The starting design was a 73-residue minibinder that laid two helices across a mostly helical face of its target, a ribosylnicotinamide kinase from Bacteroidota.

Target sequence: MLKRVVIIGPESTGKSTLSADLAAYFGEPWVPEYAREYLNQRNGSYDYDDLLKIAEGQVISEDTLAASARNFLFCDTDLHVIKVWSEHKYGKVDPWITQQLKSRHYDAYILTGVDMPWEADPLREHPDPSMRAYFYGVYQQLLEDRGLPLLAVSGSSVARLEAAAAWLERQQSW

Starting binder: QTPEEARRSARRALEEVVRIGERYGIDPDQVEPALKALAQYIDHRGADPERLAPIREIIDARFRGFAERRRSQ

Modelled complex:
């Protein structure tokens, strides 16, 4: 049965690298974070309504790519990131995003540590180290509350891949 | 399926996703993630029409849902 594995964490924590590395390691597809491409086409300009469009693009990409997966689908984020983003910036979130989070099924989460160097991103705000630590705590609490398998990873991209792959191989008897 | 048949099938599937987006009035930038996902599917699994049809149905249903919500808002 297909297992959906979400890689989640603050900005500049190597989520996309890990997602792509896991996909290559297992011979499986991965779902890029749509927000990056959406904002790139708009030079980083967005409002509240754009967050729903980003969520919609993420969902259709994920659902389409699930059909190509055999055992794993690796997702660079899920809608938790957009919900947290919307709540932090606008104090609210579109109900469709909340409904999708309740109805969608994911099997495991990998939380990326903040020990990677922060890099400036002209498409995103520039949170200081305390903001990355804050969002890490927010994601950690949300994921613990879900009660699903959760692995926190840190270190080099090679170390993160090795830890995540080994952990998932132990979970494959699921 | 010959390589030429596969290329035609892939092109038609991608073109059909564009047409579905136009039918529902979906902005081109919101059609693009479906196109990229379908292209990745094709690279991974090939362009067999019988396999592509359910993928197209998934995309159609999502675009329809997006359009319906916009009309009700």
């Amino acid at each position: 049965m297909l297992k959906r594995v979400v890689i989640i964490g603050p900005e500049s924590t190597g989520k996309s690298t890990l997602s792509a590395d896991l996909a290559a390691y297992f011979g499986e597809p991965w779902v890029p974070e749509y927000a990056r491409e959406y904002l790139n086409q708009r030079n980083g300009s967005y409002d509240y309504d754009d967050l729903l469009k980003i969520a919609e693009g993420q969902v259709i990409s994920e659902d389409t790519l699930a059909a190509s997966a055999r055992n794993f689908l690796f997702c660079d984020t899920d809608l938790h990131v957009i919900k947290v983003w919307s709540e932090h910036k606008y104090g609210k979130v579109d109900p469709w995003i909340t409904q999708q989070l309740k109805s969608r099924h994911y099997d495991a989460y990998i939380l990326t540590g903040v020990d990677m160097p922060w890099e400036a991103d002209p498409l995103r705000e520039h949170p200081d180290p305390s903001m990355r630590a804050y969002f890490y705590g927010v994601y950690q609490q949300l994921l613990e509350d879900r009660g699903l398998p959760l692995l926190a990873v840190s270190g080099s991209s090679v170390a993160r891949l090795e830890a995540a792959a080994a952990w998932l191989e132990r979970q494959q008897s699921w | 399926q010959t390589p030429e048949e596969a290329r035609r099938s892939a092109r038609r599937a991608l073109e059909e996703v564009v047409r579905i987006g136009e039918r529902y009035g979906i902005d081109p930038d919101q059609v693009e993630p479906a196109l990229k996902a379908l292209a990745q599917y094709i690279d991974h699994r090939g362009a067999d029409p019988e396999r592509l049809a359910p993928i197209r149905e998934i995309i159609d249903a999502r675009f329809r849902g997006f359009a319906e919500r916009r009309r009700s808002q």

On the binder's second helix, Pro33, Ala34 and Ala37 sat against a patch formed by target Tyr34, Gly57, Ile60, Ser61, Thr64 and Leu65. Its third helix gathered Ile59, Phe63 and Phe66 around target Ile60. Salt bridges to target Glu37, Lys53, Glu56 and Asp63 bordered this core.

All structures and outcomes here came from computation, not laboratory measurement. Each trial was compared with the working design, meaning the best variant up to that point.

## Trial 1: A37L

With the A37L swap, the binder was predicted to bind far more weakly than the starting design. Ala37 had tucked its methyl group against target Ser61, Thr64 and Leu65. The leucine variant could not be placed reliably on the target, which suggests that the site lacked room for a larger side chain.

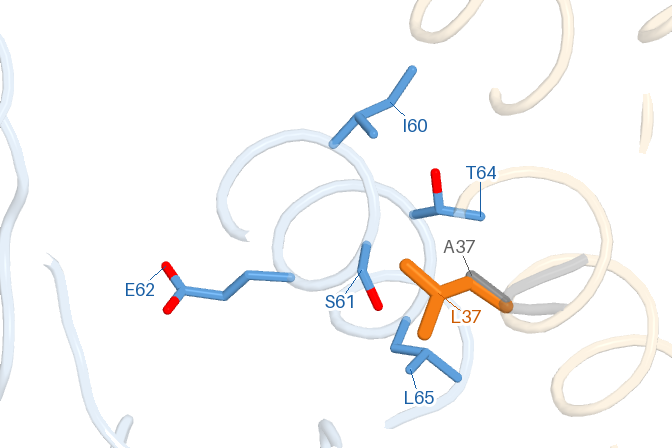
A37L laid onto the earlier pose, with the old side chain in gray, the new one in orange, and target residues including Ser61, Thr64 and Leu65 in blue. Here and below, any dashes link polar atoms that lie close in one sampled model; the text counts only contacts that most of the models share.

## Trial 2: P33V

The predicted effect of P33V on affinity was strongly beneficial. Valine kept proline's contacts with target Tyr34 and Gly57, although packing on target Ile60 thinned. The contacts alone don't explain the gain. Proline lacks the backbone NH used in helical hydrogen bonds, so valine may have steadied the helix while still offering a compact, nonpolar surface. P33V entered the working design.

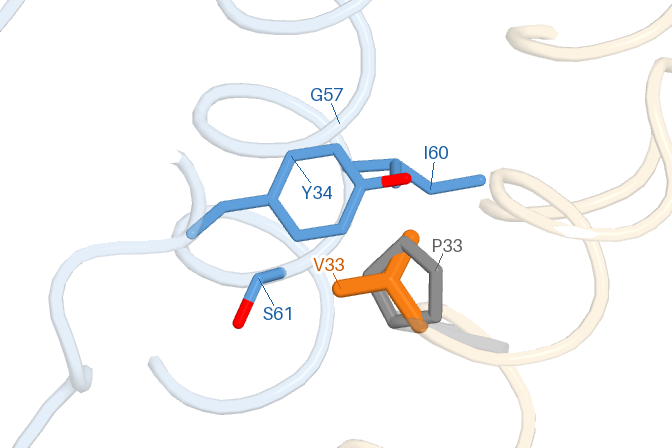
P33V beside target Tyr34, Gly57, Ile60 and Ser61.

## Trial 3: R45L

Against the target, the R45L variant was predicted to perform worse than the working design. Arg45, on the binder's second helix, had touched target Ser68 and hydrogen-bonded to its backbone. Leucine kept the contact but lost the bond. Removing a positive charge near target Arg70 was apparently not enough to make the swap worthwhile.

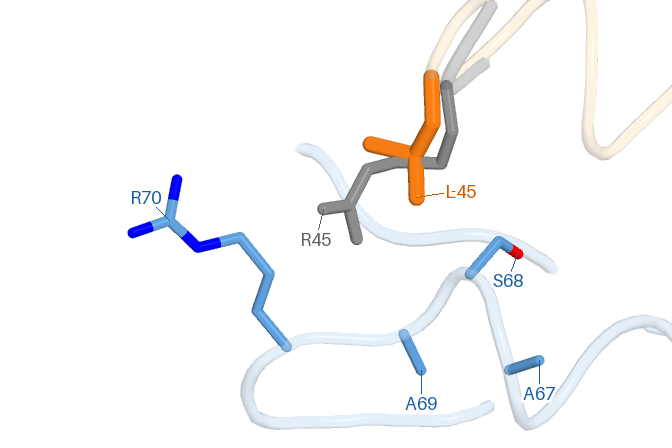
R45L near target Ala67, Ser68, Ala69 and Arg70.

## Trial 4: A37F

When A37F was evaluated, modelled binding was far weaker than for the working design. Alanine's fit against target Ser61, Thr64 and Leu65 again gave way to an uncertain placement of the binder. Two larger hydrophobic residues had now behaved alike, pointing to a limit on size.

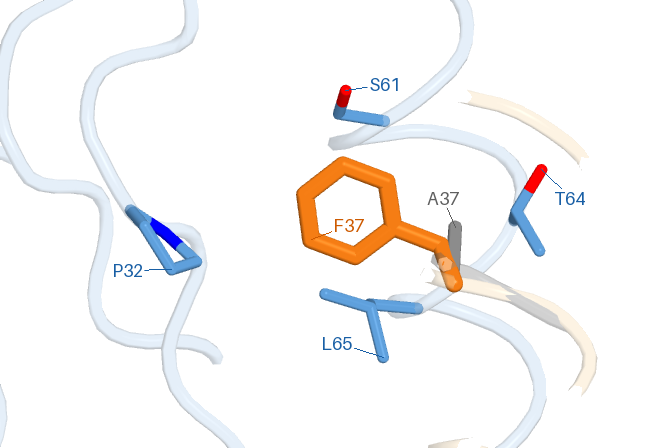
A37F with target Pro32, Ser61, Thor64 and Leu65.

## Trial 5: R45W

The computed effect of R45W on affinity was strongly detrimental. Tryptophan preserved the hydrogen bond to the backbone of target Ser68 and leaned on target Arg70, so that bond was no guarantee of a good result. Next door, binder His44 lost contact with target Glu28 and Ser68. The bulky ring may have been accommodated at its neighbour's expense.

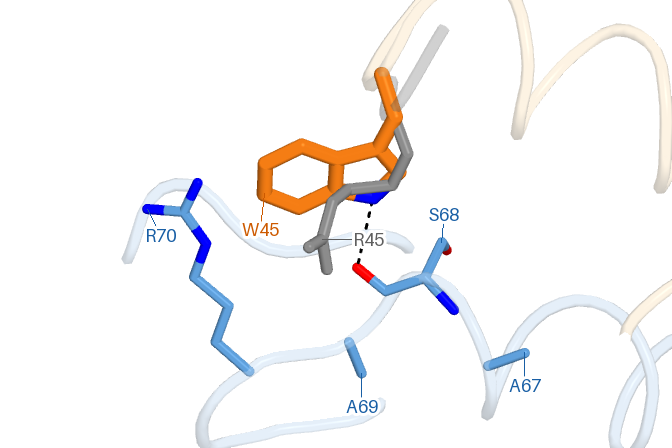
R45W alongside target Ser68 and Arg70.

## Trial 6: V33N

The V33N variant fared worse than the working design in the prediction. Asparagine stayed against target Tyr34 and added hydrogen bonds to target Ser61 and the Gly57 backbone, while binder Ala37 lost touch with target Leu65. Burying an amide means stripping away its water, and the new bonds may not have repaid that cost.

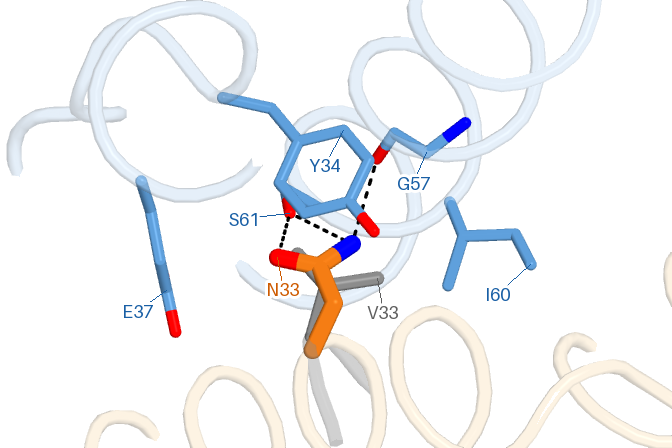
V33N among target Tyr34, Gly57 and Ser61.

## Trial 7: A34Q

With A34Q, the binder was expected to bind far more weakly than the working design. Ala34 had only grazed target Ile60. Glutamine pressed against it and hydrogen-bonded to target Ser61 and the Gly57 backbone, but nearby contacts rearranged: binder Val33 left target Gly57, and binder Gln30 lost its bond to target Glu56. The longer side chain probably disturbed how the helix sat.

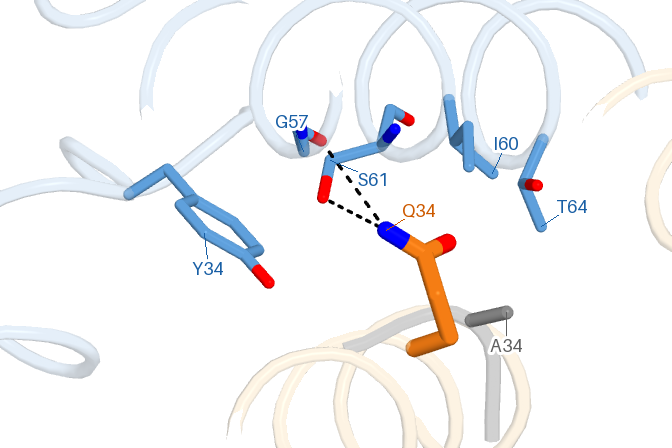
A34Q facing target Gly57, Ile60 and Ser61.

## Trial 8: K36H

K36H was highly detrimental to predicted affinity. Lys36 had reached from the binder's second helix to lie against target Glu37 and form a salt bridge with it. Histidine, shorter and mostly uncharged at neutral pH, found no lasting partner. The binder shifted and lost other contacts along the helix, suggesting that the charge pair had helped position it.

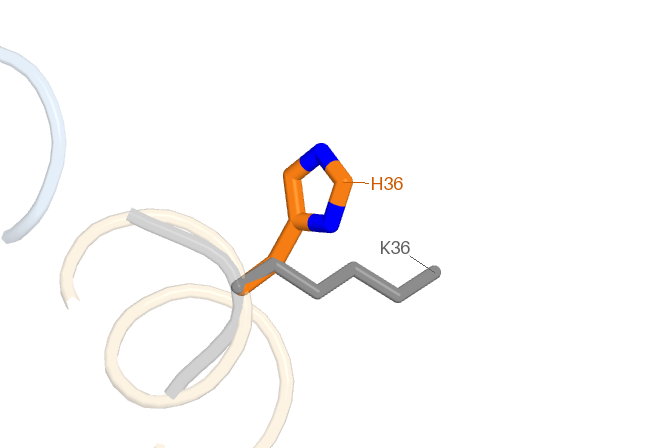
K36H, with the old binder laid onto the new pose and no target residue near enough to draw.

## Trial 9: V33A

Against the target, the V33A variant was computed to perform far worse than the working design. Alanine touched the same target residues as valine, Tyr34 and Gly57, so the contact partners don't account for the drop. A lone methyl group probably filled the space less completely than valine's branched side chain.

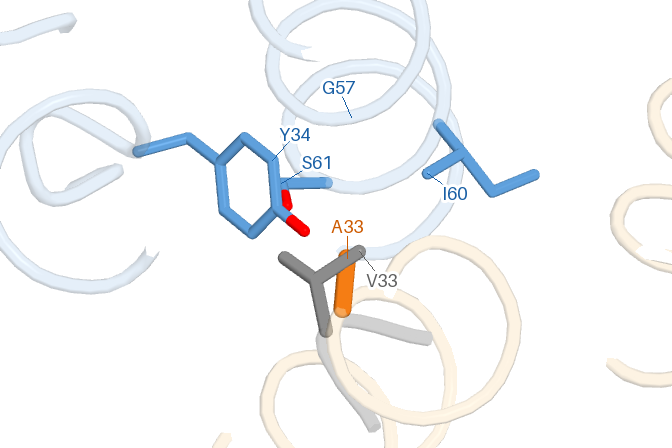
V33A next to target Tyr34 and Gly57.

## Trial 10: I55V

On evaluation, the I55V binder was predicted to bind more strongly than the working design. Ile55, on the third helix, had rested on target Ala67, whereas valine only brushed target Thor64 and Ala67. Elsewhere, binder His44 gained a contact with target Pro29. Trimming one carbon may have let the helices settle better, though the contacts offer little explanation. I55V was carried forward.

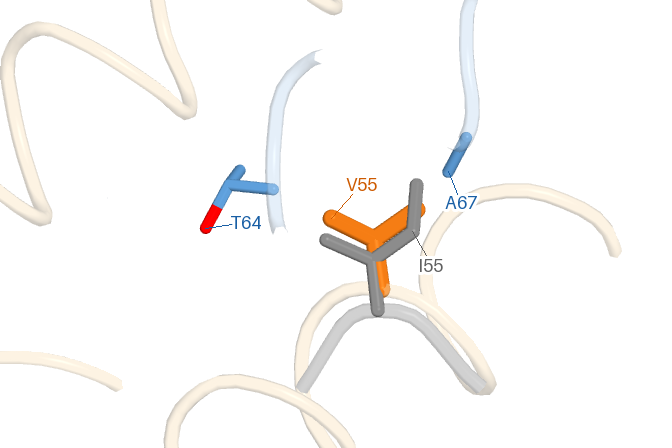
I55V opposite target Thor64 and Ala67.

## Trial 11: R62F

The expected effect of R62F on affinity was a large loss. Arg62, on the binder's third helix, had done two jobs: its hydrocarbon stem lay on target Val59 and Ile60, and its charged tip paired with target Asp63. Phenylalanine held no stable contact, and the binder moved. Arginine seemed to suit this mixed surface despite the like charge of nearby target Arg104.

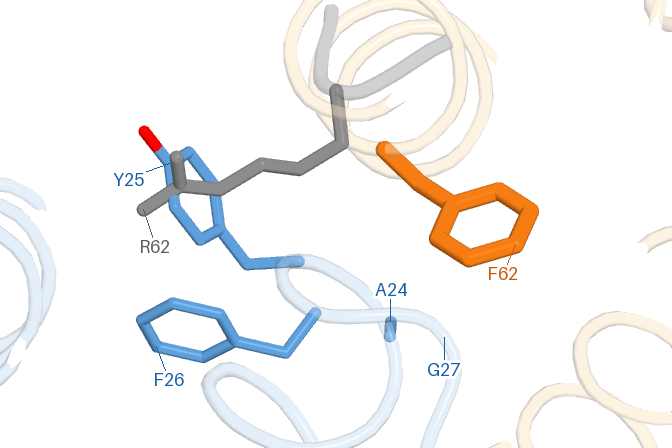
R62F, with the old binder laid onto the new pose, near target Ala24, Tyr25, Phe26 and Gly27.

## Trial 12: I58V

The I58V variant was predicted to perform on par with the working design. Both side chains reached target Asp63 from the third helix, so isoleucine's extra carbon appeared to add little. Binder Asp29 lost a contact with target Tyr38 at no evident cost. The working design kept Ile58.

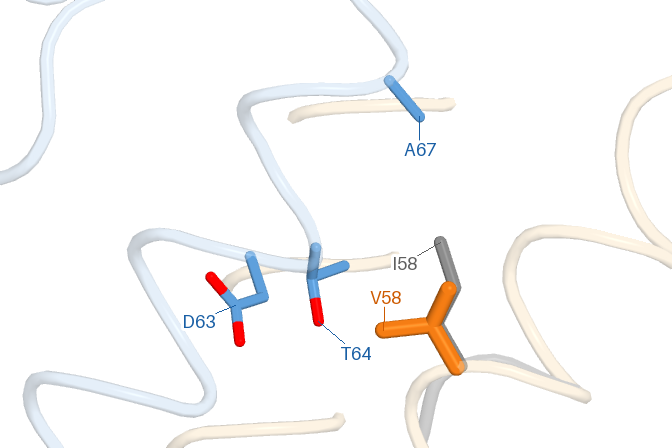
I58V beside target Asp63, Thor64 and Ala67.

## Trial 13: V33F and Q40T

Evaluated together, V33F and Q40T gave far weaker predicted binding than the working design. Phenylalanine kept valine's contacts with target Tyr34 and Gly57 and added Ser61. Further along the second helix, threonine still touched target Leu65 but lost glutamine's hydrogen bond to the backbone of target Trp30. Crowding by the ring, the missing bond or threonine's poorer fit in helices could each have contributed, and this trial could not separate them.

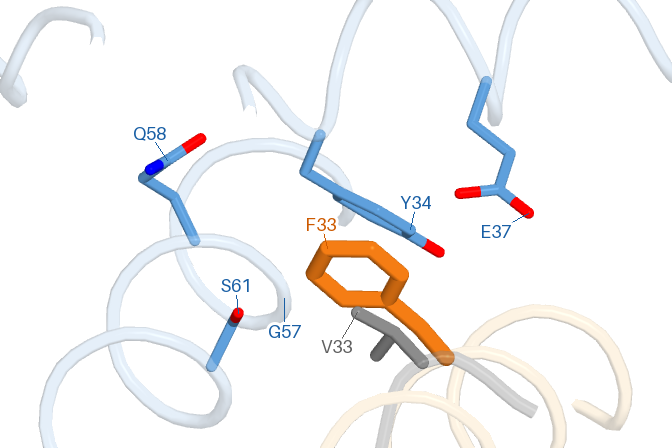
V33F with target Tyr34, Gly57 and Ser61.

## Trial 14: Q30I

The modelled effect of Q30I on affinity was beneficial. Gln30, near the start of the binder's second helix, had hydrogen-bonded to target Glu56 and the Lys53 backbone. Isoleucine simply nestled against Glu56, while binder Val33 gained contacts with target Ile60 and Ser61. Closer packing plausibly outweighed the lost hydrogen bonds, which included those from binder Asp29 and Glu32. Q30I joined the working design.

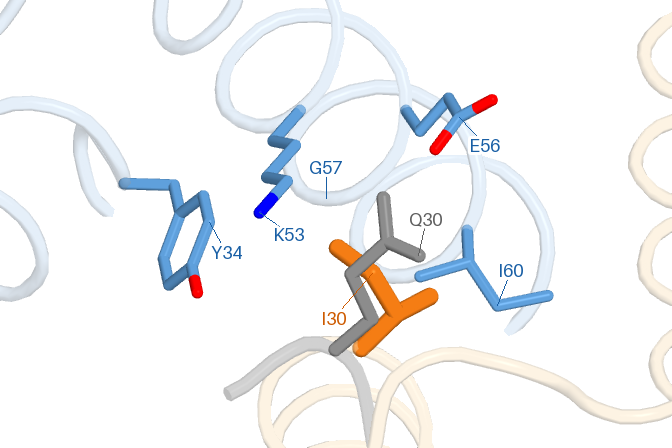
Q30I near target Lys53, Glu56 and Gly57.

## Trial 15: Q73E

In the prediction, the Q73E variant performed about as well as the working design. Gln73, at the binder's C-terminus, had no regular partner on the target. Glutamate came near the like charge of target Asp94, but a loose, solvated chain end can probably tolerate that. The swap was not kept.

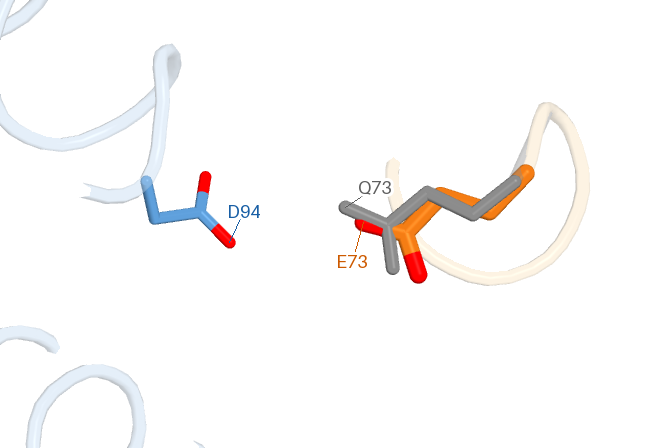
Q73E and target Asp94.

## Trial 16: R45A and R69Y

With both R45A and R69Y, the binder was predicted to bind more strongly than the working design. Ala45 kept the contact with target Ser68 and removed a positive charge from beside target Arg70.

On the third helix, Arg69 had touched target Leu52 and Trp96 and formed a salt bridge with Glu56. Tyrosine gave up the bridge, kept the packing, and hydrogen-bonded to target Asp94 and the Trp96 backbone. A ring tipped with a hydroxyl seems well matched to that partly nonpolar site, but neither swap was tested alone, so the credit belongs to the pair. Both were carried forward.

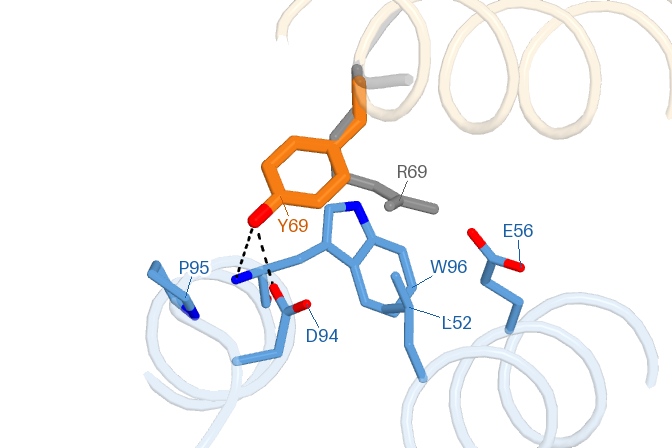
R69Y among target Leu52, Glu56, Asp94 and Trp96.

## Trial 17: Q40M

Essentially no effect on affinity was predicted for Q40M. In the working design, Gln40 now lay against target Leu65 without its earlier hydrogen bond. Methionine kept that contact and also reached target Pro32, but the added nonpolar contact brought no clear advantage. Gln40 stayed.

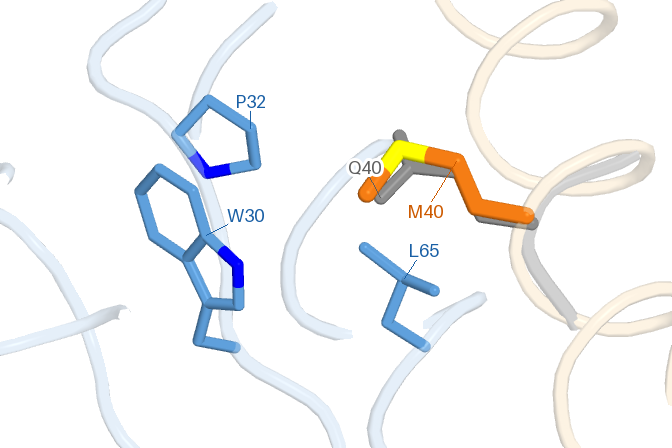
Q40M with target Trp30, Pro32 and Leu65.

## The resulting design

The best design overall came from trial 16 and carried Q30I, P33V, R45A, I55V and R69Y. It was predicted to bind far more strongly than the start, and its interface was modelled with confidence.

Final binder: QTPEEARRSARRALEEVVRIGERYGIDPDIVEVALKALAQYIDHAGADPERLAPVREIIDARFRGFAEYRRSQ

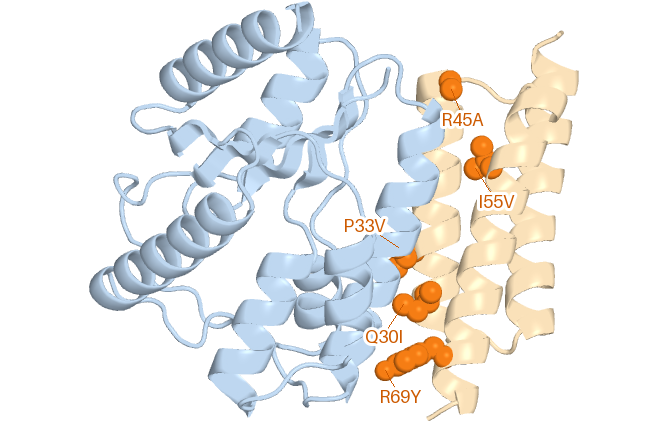
The final complex, with the target in pale blue, the binder in pale orange and the side chains that differ from the start as orange spheres.

## What this target wants

The predictions favored compact, nonpolar side chains facing the target helix that bears Gly57, Ile60, Ser61 and Thr64. At binder position 33, valine beat proline, alanine and asparagine, and at 30, isoleucine beat glutamine. Positions 34 and 37 did best as alanine. Binder Ile59, Phe63 and Phe66 covered target Ile60, though they were never varied.

Around that core, the predictions favored long, positive side chains at binder positions 36 and 62, paired with target Glu37 and Asp63. They also preferred valine at 55, and alanine at 45 together with tyrosine at 69. Binder positions 40, 58 and 73 tolerated the single swaps tried.

The changes to avoid, on these predictions, were added bulk at binder positions 34 and 37, large hydrophobic residues at 45, and rings in place of the salt-bridging Lys36 and Arg62. In the core, a snug nonpolar fit was favored over extra hydrogen bonds.